The target is a MoaB/Mog domain-containing protein from a marine sediment metagenome.

Target sequence: MKAEIISIGSEILRGQISDTNSNFIVKKLVELSIDVEHISAVSDNPESLLSTLKQALQRSDLIITTGGLGPTEDDITYQTITRALNLKLIKYPEAEKNLKRILKKINKRIFPSNLKQVYLPEGAKIIINQYGTAPAMILEKDNKIICSFPGVPPEI

Starting minibinder: MSEEEKEINEEIDEELEKFDKAVEEGKEEEFIEEVLERIKKAKVKKQYIKLAIALLLRYIFLWYFRRR

Co-folded model of the target and the binder:
């Protein structure tokens, strides 16, 4: 099984932060005898990410993205994955439930930007972040596994 | 969704619950290493990789929360 990691964010490309999630993930994949053949960094530009995702889908069995899961306009990971795979974004009730729980606990209103966070690619297994509003996912499509991890803080 | 896919999704949910309990006891790292060792020995490839990744995701969320 061949794996690829795509680190998403301008902070990484500007050298402002290190991608410690990629290092942690690689170490665990190696323990499972999974070959990590590519590690890429890409900006949060939609066309750049789409191009990188399409390349990864042609050459890798396991594609791991890190970053781009927040509520802002620059958080484009899930919508770009759906473009690459011809899938829809759908609302997940468990993500919405967790979003409401987190925002109520910190006494904040639900803003429109938060509501985008509960829309993820159809067919995904949602992994709830108990400490924040942005869920992660594991998606299987066309014998590929695509997994979306949070970026380095402060995405949480 | 296939029956195999439903079965692994259920197992993921079960193992995430066990992970959450291990966190309450301060044993989350031991739990992950035990599960990863079982996955390595099982030789079942794709579905167990999804379980491993689910646990790593839950651990990363915890790790960031604790570092704040």
């Amino acid at each position: 099984m061949k794996a690829e990691i795509i680190s998403i964010g301008s902070e990484i490309l500007r050298g402002q932060i290190s991608d410690t999630n990629s290092n942690f993930i690689v170490k665990k994949l190696v323990e499972l005898s999974i070959d990590v053949e590519h590690i890429s960094a890409v900006s949060d530009n939609p066309e750049s990410l789409l191009s990188t995702l399409k390349q990864a889908l042609q050459r890798s069995d396991l594609i791991i993205t890190t970053g781009g899961l927040g509520p802002t306009e620059d958080d484009i990971t899930y919508q770009t994955i759906t473009r690459a795979l011809n899938l829809k974004l759908i609302k997940y009730p468990e993500a919405e439930k967790n979003l409401k729980r987190i925002l109520k606990k910190i006494n904040k209103r639900i803003f429109p930007s938060n509501l985008k966070q509960v829309y993820l690619p159809e067919g995904a297994k949602i992994i709830i972040n108990q400490y924040g509003t942005a869920p992660a996912m594991i998606l299987e499509k066309d014998n590929k596994i695509i997994c979306s991890f949070p970026g380095v803080p402060p995405e949480i | 969704m296939s029956e195999e896919e439903k079965e692994i999704n259920e197992e993921i949910d079960e193992e995430l619950e066990k992970f959450d309990k291990a966190v309450e006891e301060g044993k989350e790292e031991e739990f992950i290493e035990e599960v990863l060792e079982r996955i390595k020995k099982a030789k079942v490839k794709k579905q167990y990789i999804k379980l491993a990744i689910a646990l790593l995701l839950r651990y990363i969320f915890l790790w960031y929360f604790r570092r704040r």

Every binding outcome here is a prediction drawn from computed structures of the binder with its target, and nothing has been measured.

What happens with I to L at position 60 of the binder? This isoleucine, on helix 3, rests against the target's N21, F24, F149 and P150.

Prediction: Binding is essentially unchanged, so the starting sequence remains the working design. Leucine keeps only F24 and F149, which suggests that covering these rings matters more than the side chain's branching.

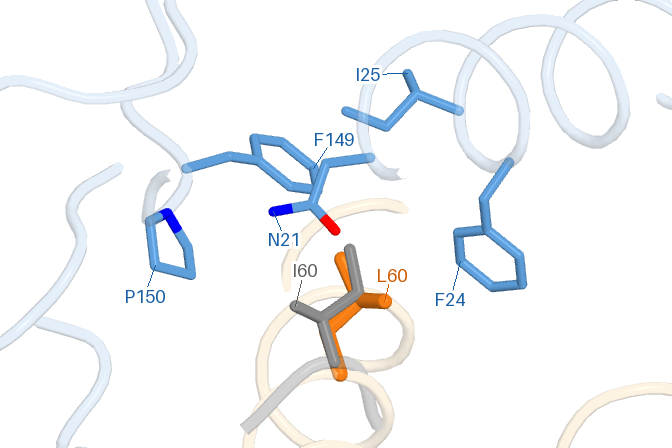
I to L at position 60 near target F24 and F149, with the old side chain gray, the new one orange and target residues blue. Only one of the repeated predictions is pictured each time, with dashes for its possible hydrogen bonds; the text goes by what most predictions agree on, which may be fewer bonds.

How does L to F at position 57 fare? The leucine sits against the target's I127, A136 and F149.

Prediction: The effect on binding is neutral. Phenylalanine trades I127 for the target's I25, C147 and S148. This hydrophobic patch apparently has room for a ring without rewarding it.

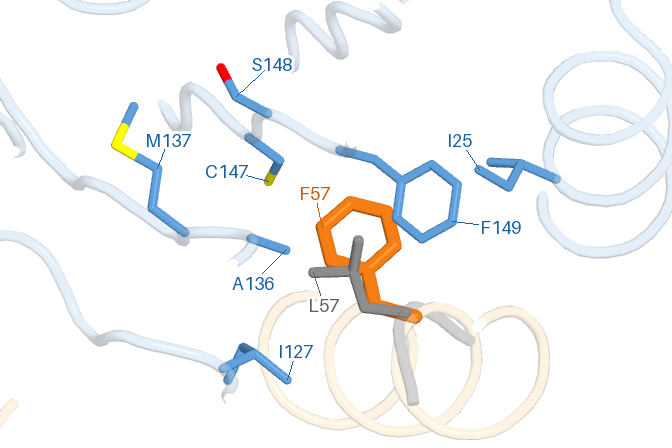
L to F at position 57, with target I25, I127, A136 and F149.

What about L to R at position 36, L to D at 56 and L to Y at 57 together? On the target, the first leucine touches L32, the second F24 and K28, and the third I127, A136 and F149.

Prediction: The combination is predicted to diminish binding. Binder R36 forms a salt bridge with target E31 but leaves L32, D56 loses F24, and Y57 keeps its patch. Swapping hydrophobic contacts for charges is a plausible cost, though no mutation is isolated.

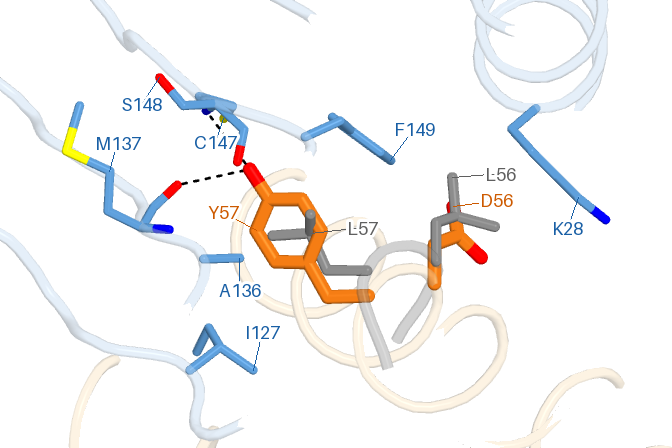
L to Y at position 57 and L to D at 56, with target K28, I127 and F149.

Next, what does K to L at position 50 do? The lysine lies along the target's I138 and I145 and forms a salt bridge with E140.

Prediction: The predicted effect is negative. Leucine retains only I145. Lysine probably suits this spot because its carbon chain covers hydrophobic surface while its charged tip reaches the glutamate.

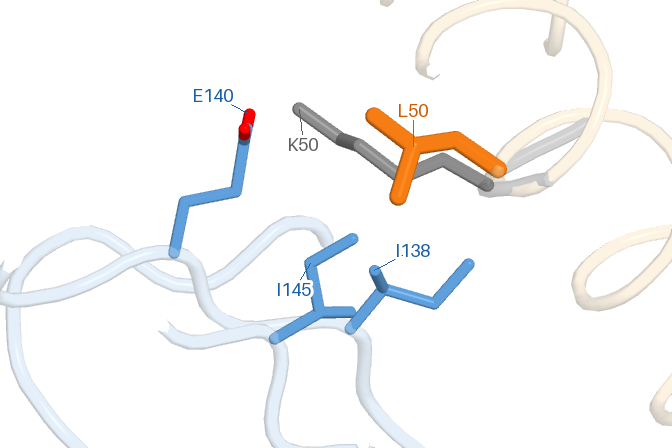
K to L at position 50, with target I138, E140 and I145.

What follows from E to D at position 5, D to L at 20 and K to R at 40? Binder E5 lies near the target's like-charged E140, D20 grazes Q130, and K40 brushes E31 and L32.

Prediction: Predicted binding falls sharply. Binder R40 gains a hydrogen bond to the backbone of target E31, while the other mutated sites change little. Elsewhere, binder R58 loses its backbone hydrogen bond to target I128, but the contacts hardly explain so large a drop.

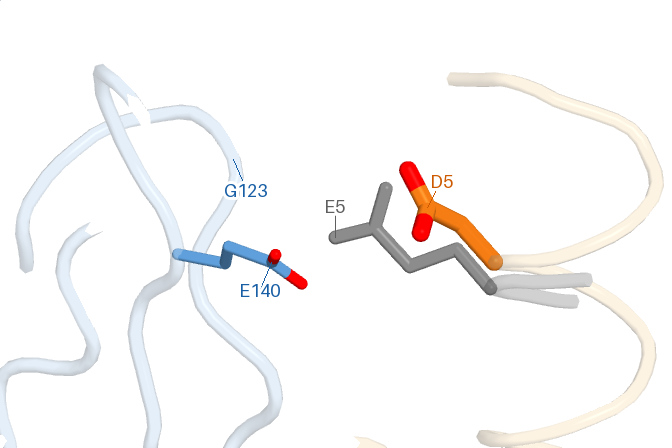
E to D at position 5, with target G123 and E140.

Does E to Y at position 33 make a difference? This helix 2 glutamate pairs with the target's K28 but also sits near the negative E31.

Prediction: Modeled binding holds steady, and the working design stays. Tyrosine makes no lasting target contact, so the lost attraction and the relieved repulsion may cancel.

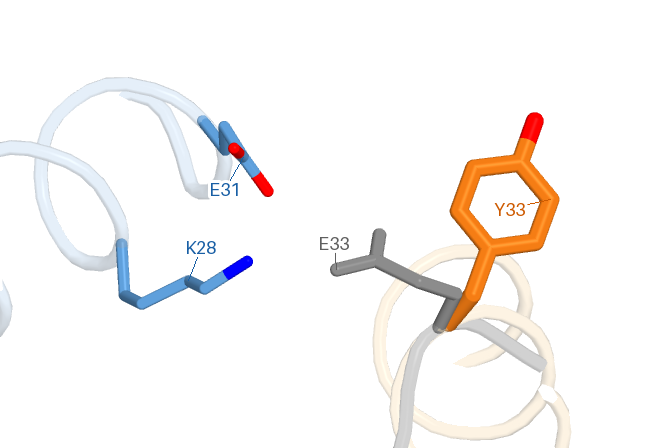
E to Y at position 33, with target K28 and E31.

How does the binder respond to I to K at position 53, L to M at 57 and R to K at 58? Its I53 nestles among the target's L62, I138, C147 and F149, and L57 meets I127, A136 and F149. Binder R58 touches target Q130 and hydrogen bonds to the I128 backbone.

Prediction: The predicted effect is strongly negative, and the variant cannot be placed reliably on the target. Burying a charge at position 53 is the likeliest problem, although the other mutations may contribute.

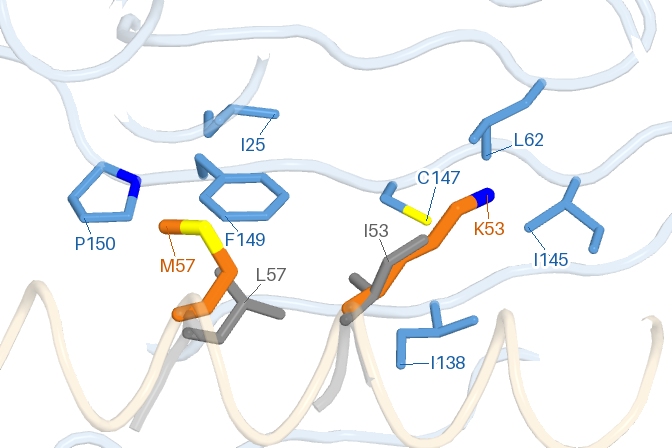
L to M at position 57 and I to K at 53, overlaid on the earlier pose near target I138, C147 and F149.

What comes of Y to E at position 48, I to V at 49 and F to Y at 65? Binder Y48 has no steady partner, I49 touches the target's M1 and I34, and F65 leans on Y131.

Prediction: This set is predicted to boost binding and becomes the working design. The mutated positions keep the same partners, while binder F61 picks up target I127. Glutamate may suit a position away from the target, but the contacts don't reveal which mutation helps.

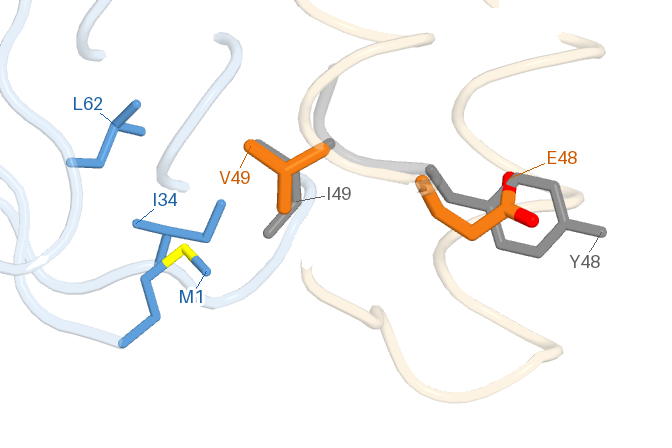
I to V at position 49 and Y to E at 48, with target M1, I34 and L62.

Where does E to Q at position 5 lead? The glutamate now touches the target's E140, placing negative charges side by side.

Prediction: There is no appreciable change, and the mutation is dropped. Glutamine replaces the repulsion with a hydrogen bond to E140, so this pairing seems to carry little weight.

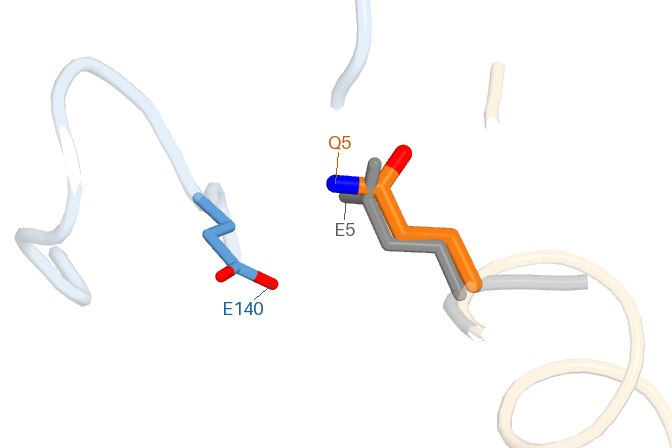
E to Q at position 5, with target E140.

What about R to E at position 58, F to Y at 61 and Y to F at 64? The arginine bonds to the target's I128 backbone, and the phenylalanine contacts I127, I128, N129, A136 and P150. The tyrosine hydrogen bonds to target N21 and touches V152 and P153.

Prediction: Together they are expected to diminish binding. Binder Y61 gains hydrogen bonds to the target backbone at I127 and A136, but E58 and F64 lose the bonds their predecessors made. Those losses may outweigh the gain.

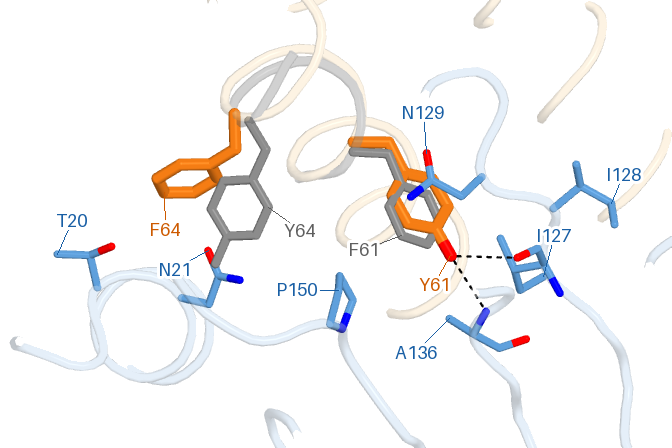
F to Y at position 61 and Y to F at 64, with target N21, I127 and A136.

How do L to V at position 56, I to L at 60 and L to I at 62 combine? On the target, these residues touch F24, K28 and F149; F24, F149 and P150; and Y131, respectively.

Prediction: The predicted effect is negative. Binder V56 and I53 both lose target F149, L60 trades P150 for I25, and I62 keeps Y131. Since leucine at 60 was neutral in an earlier round, suspicion falls on the other mutations, perhaps the shorter valine.

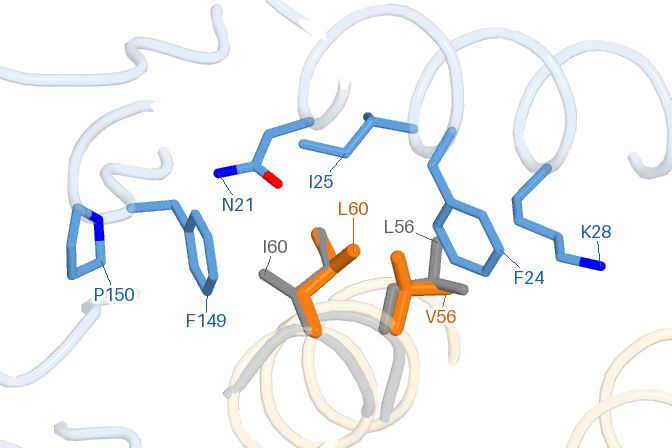
I to L at position 60 and L to V at 56, with target F24, K28 and F149.

What does I to F at position 39 bring? This helix 2 isoleucine rests on the target's L32.

Prediction: Computed binding stays level, leaving the working design as it is. The ring also rests on L32, so the extra bulk appears to add nothing.

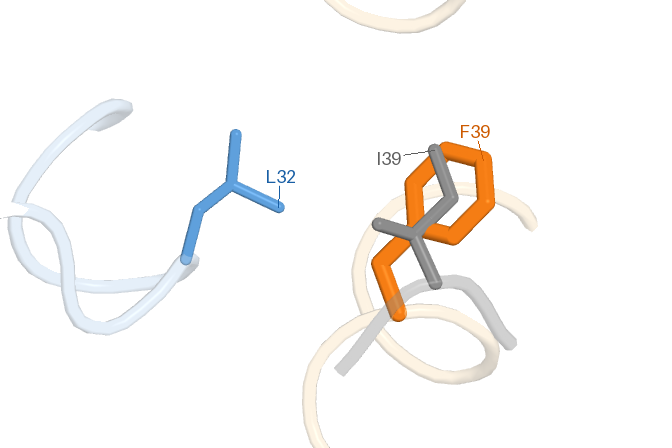
I to F at position 39, with target L32.

What happens with E to V at position 5, I to V at 39 and F to W at 61? The original residues meet the target's E140, its L32 and the pocket around I127, A136 and P150, respectively.

Prediction: The trio is predicted to diminish binding. Binder V5 only grazes E140, V39 keeps L32, and W61 extends to target Y131 and P135. Binder I60 loses P150, hinting that tryptophan crowds its neighbor, though blame cannot be assigned.

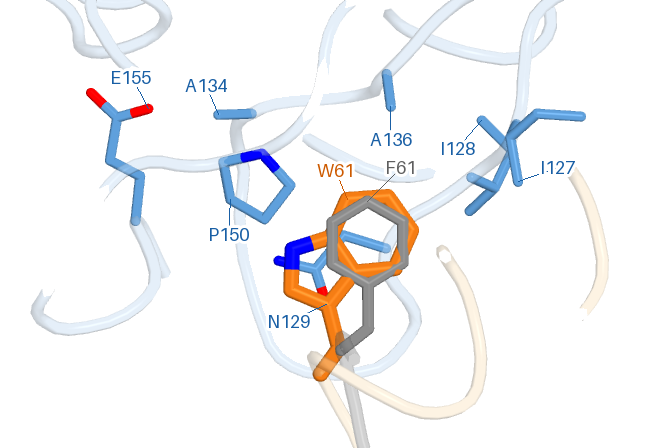
F to W at position 61, with target I127, N129, A136 and P150.

Does K to Y at position 40 shift anything? The lysine only skims the target's E31 and L32.

Prediction: The result is neutral, and lysine stays. Tyrosine settles against L32, but binder I60 and F61 lose contacts, possibly offsetting the gain.

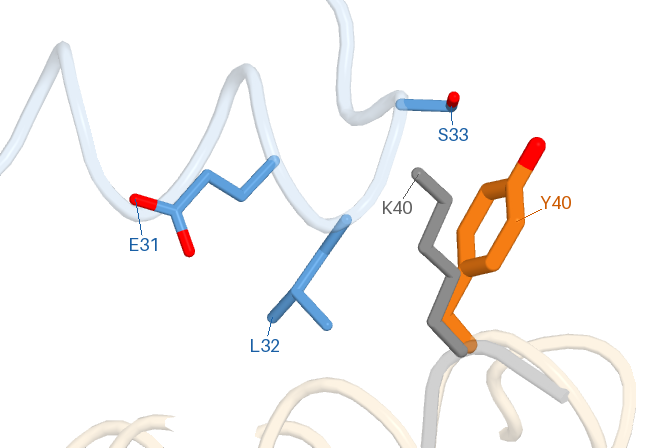
K to Y at position 40, with target E31, L32 and S33.

How does Y to N at position 64 play out? The tyrosine hydrogen bonds to the target's N21 and lies against V152 and P153.

Prediction: The predicted effect is positive, and the mutation joins the working design. Asparagine keeps the N21 bond and the P153 contact, and adds a hydrogen bond to the backbone of target G151. A compact amide can both donate and accept hydrogen bonds, which likely suits this loop better than a ring.

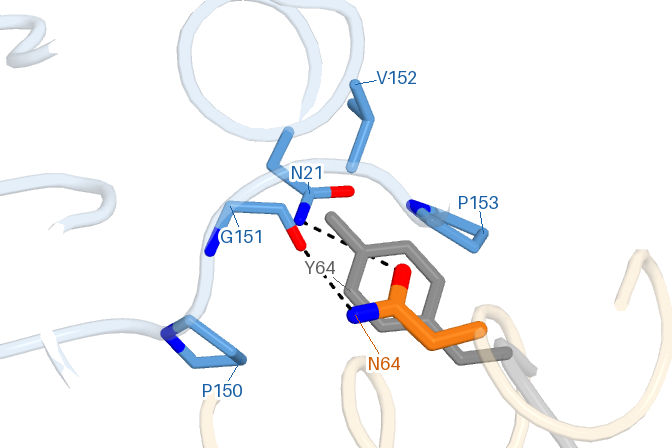
Y to N at position 64, with target N21, G151 and P153.

What about V to L at position 44? This valine, in the loop before helix 3, touches the target's L32.

Prediction: Expected binding is about the same, so valine remains. Leucine also reaches target I34, apparently to little benefit.

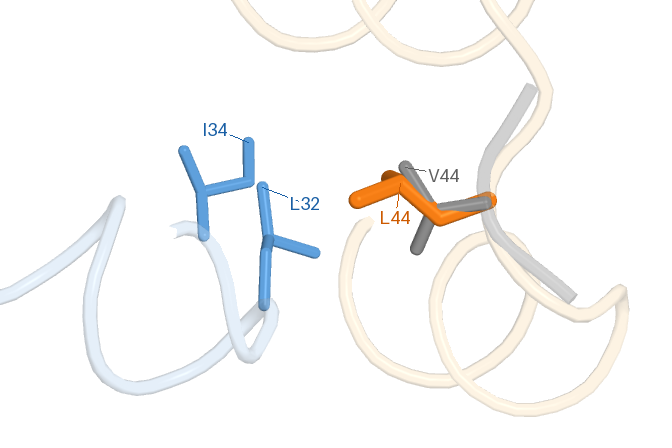
V to L at position 44, with target L32 and I34.

What does F to L at position 61 do? The ring sits among the target's I127, I128, N129, A136 and P150.

Prediction: This mutation is predicted to diminish binding. Leucine reaches only N129 and P150, probably leaving the pocket underfilled.

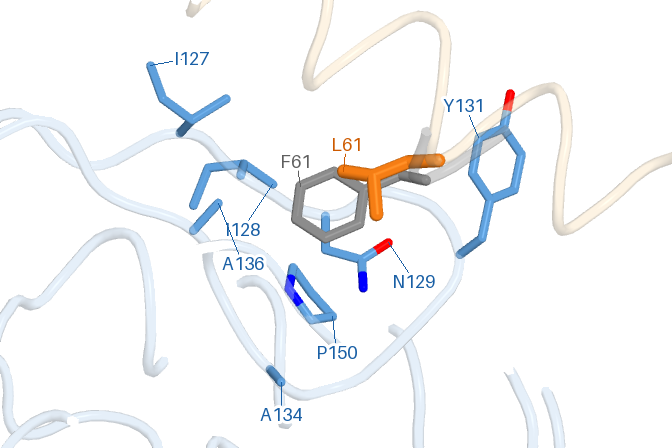
F to L at position 61, with target I127, I128, A136 and P150.

And how does I to N at position 39 fare? The isoleucine still lies against the target's L32.

Prediction: The effect on modeled binding is negative. Asparagine scarcely reaches L32, and binder V44 loses it too. With phenylalanine tolerated here, the position seems to need a hydrophobic side chain more than a particular shape.

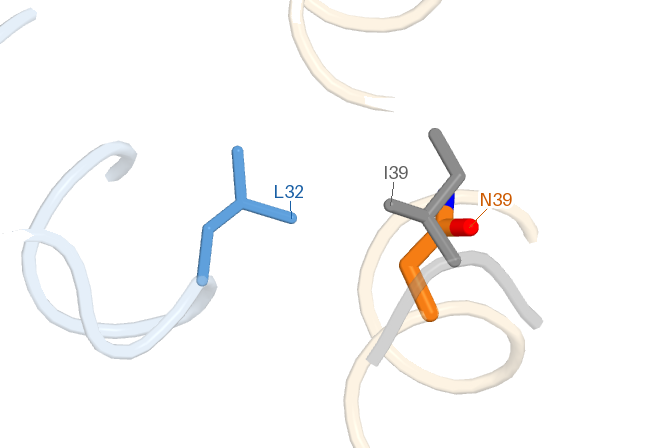
I to N at position 39, with target L32.

The best design overall carries Y to E at position 48, I to V at 49, Y to N at 64 and F to Y at 65. Its interface is modeled with confidence, and it is predicted to bind better than the starting design.

Final sequence: MSEEEKEINEEIDEELEKFDKAVEEGKEEEFIEEVLERIKKAKVKKQEVKLAIALLLRYIFLWNYRRR

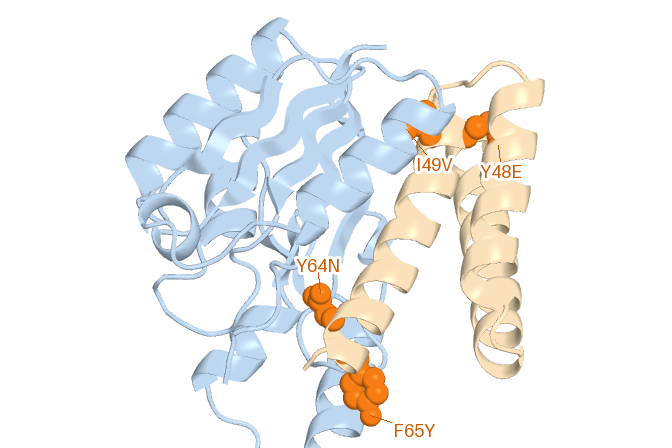
The final complex, with the target pale blue, the binder pale orange and the mutated side chains as orange spheres.

Against this target, the predictions favor a hydrophobic face on helix 3. Binder I53, L56, L57 and I60 cover the surface around target F24, I138 and F149, with phenylalanine tolerated at 57 and leucine at 60. Position 61 does best with phenylalanine in the pocket by target I127 and P150, and position 39 needs a hydrophobic side chain against L32.

Around that core, the models favor lysine at binder position 50 for target E140 and asparagine at 64 for N21 and the G151 backbone. Arginine at 58, bonded to the target's I128 backbone, looks worth keeping, though it was never changed alone.

The predictions argue against removing the charge at 50, shrinking 61 or making 39 polar. Less certainly, since the evidence comes from combined mutations, they also discourage charges at 36, 53 and 56 and larger rings at 61.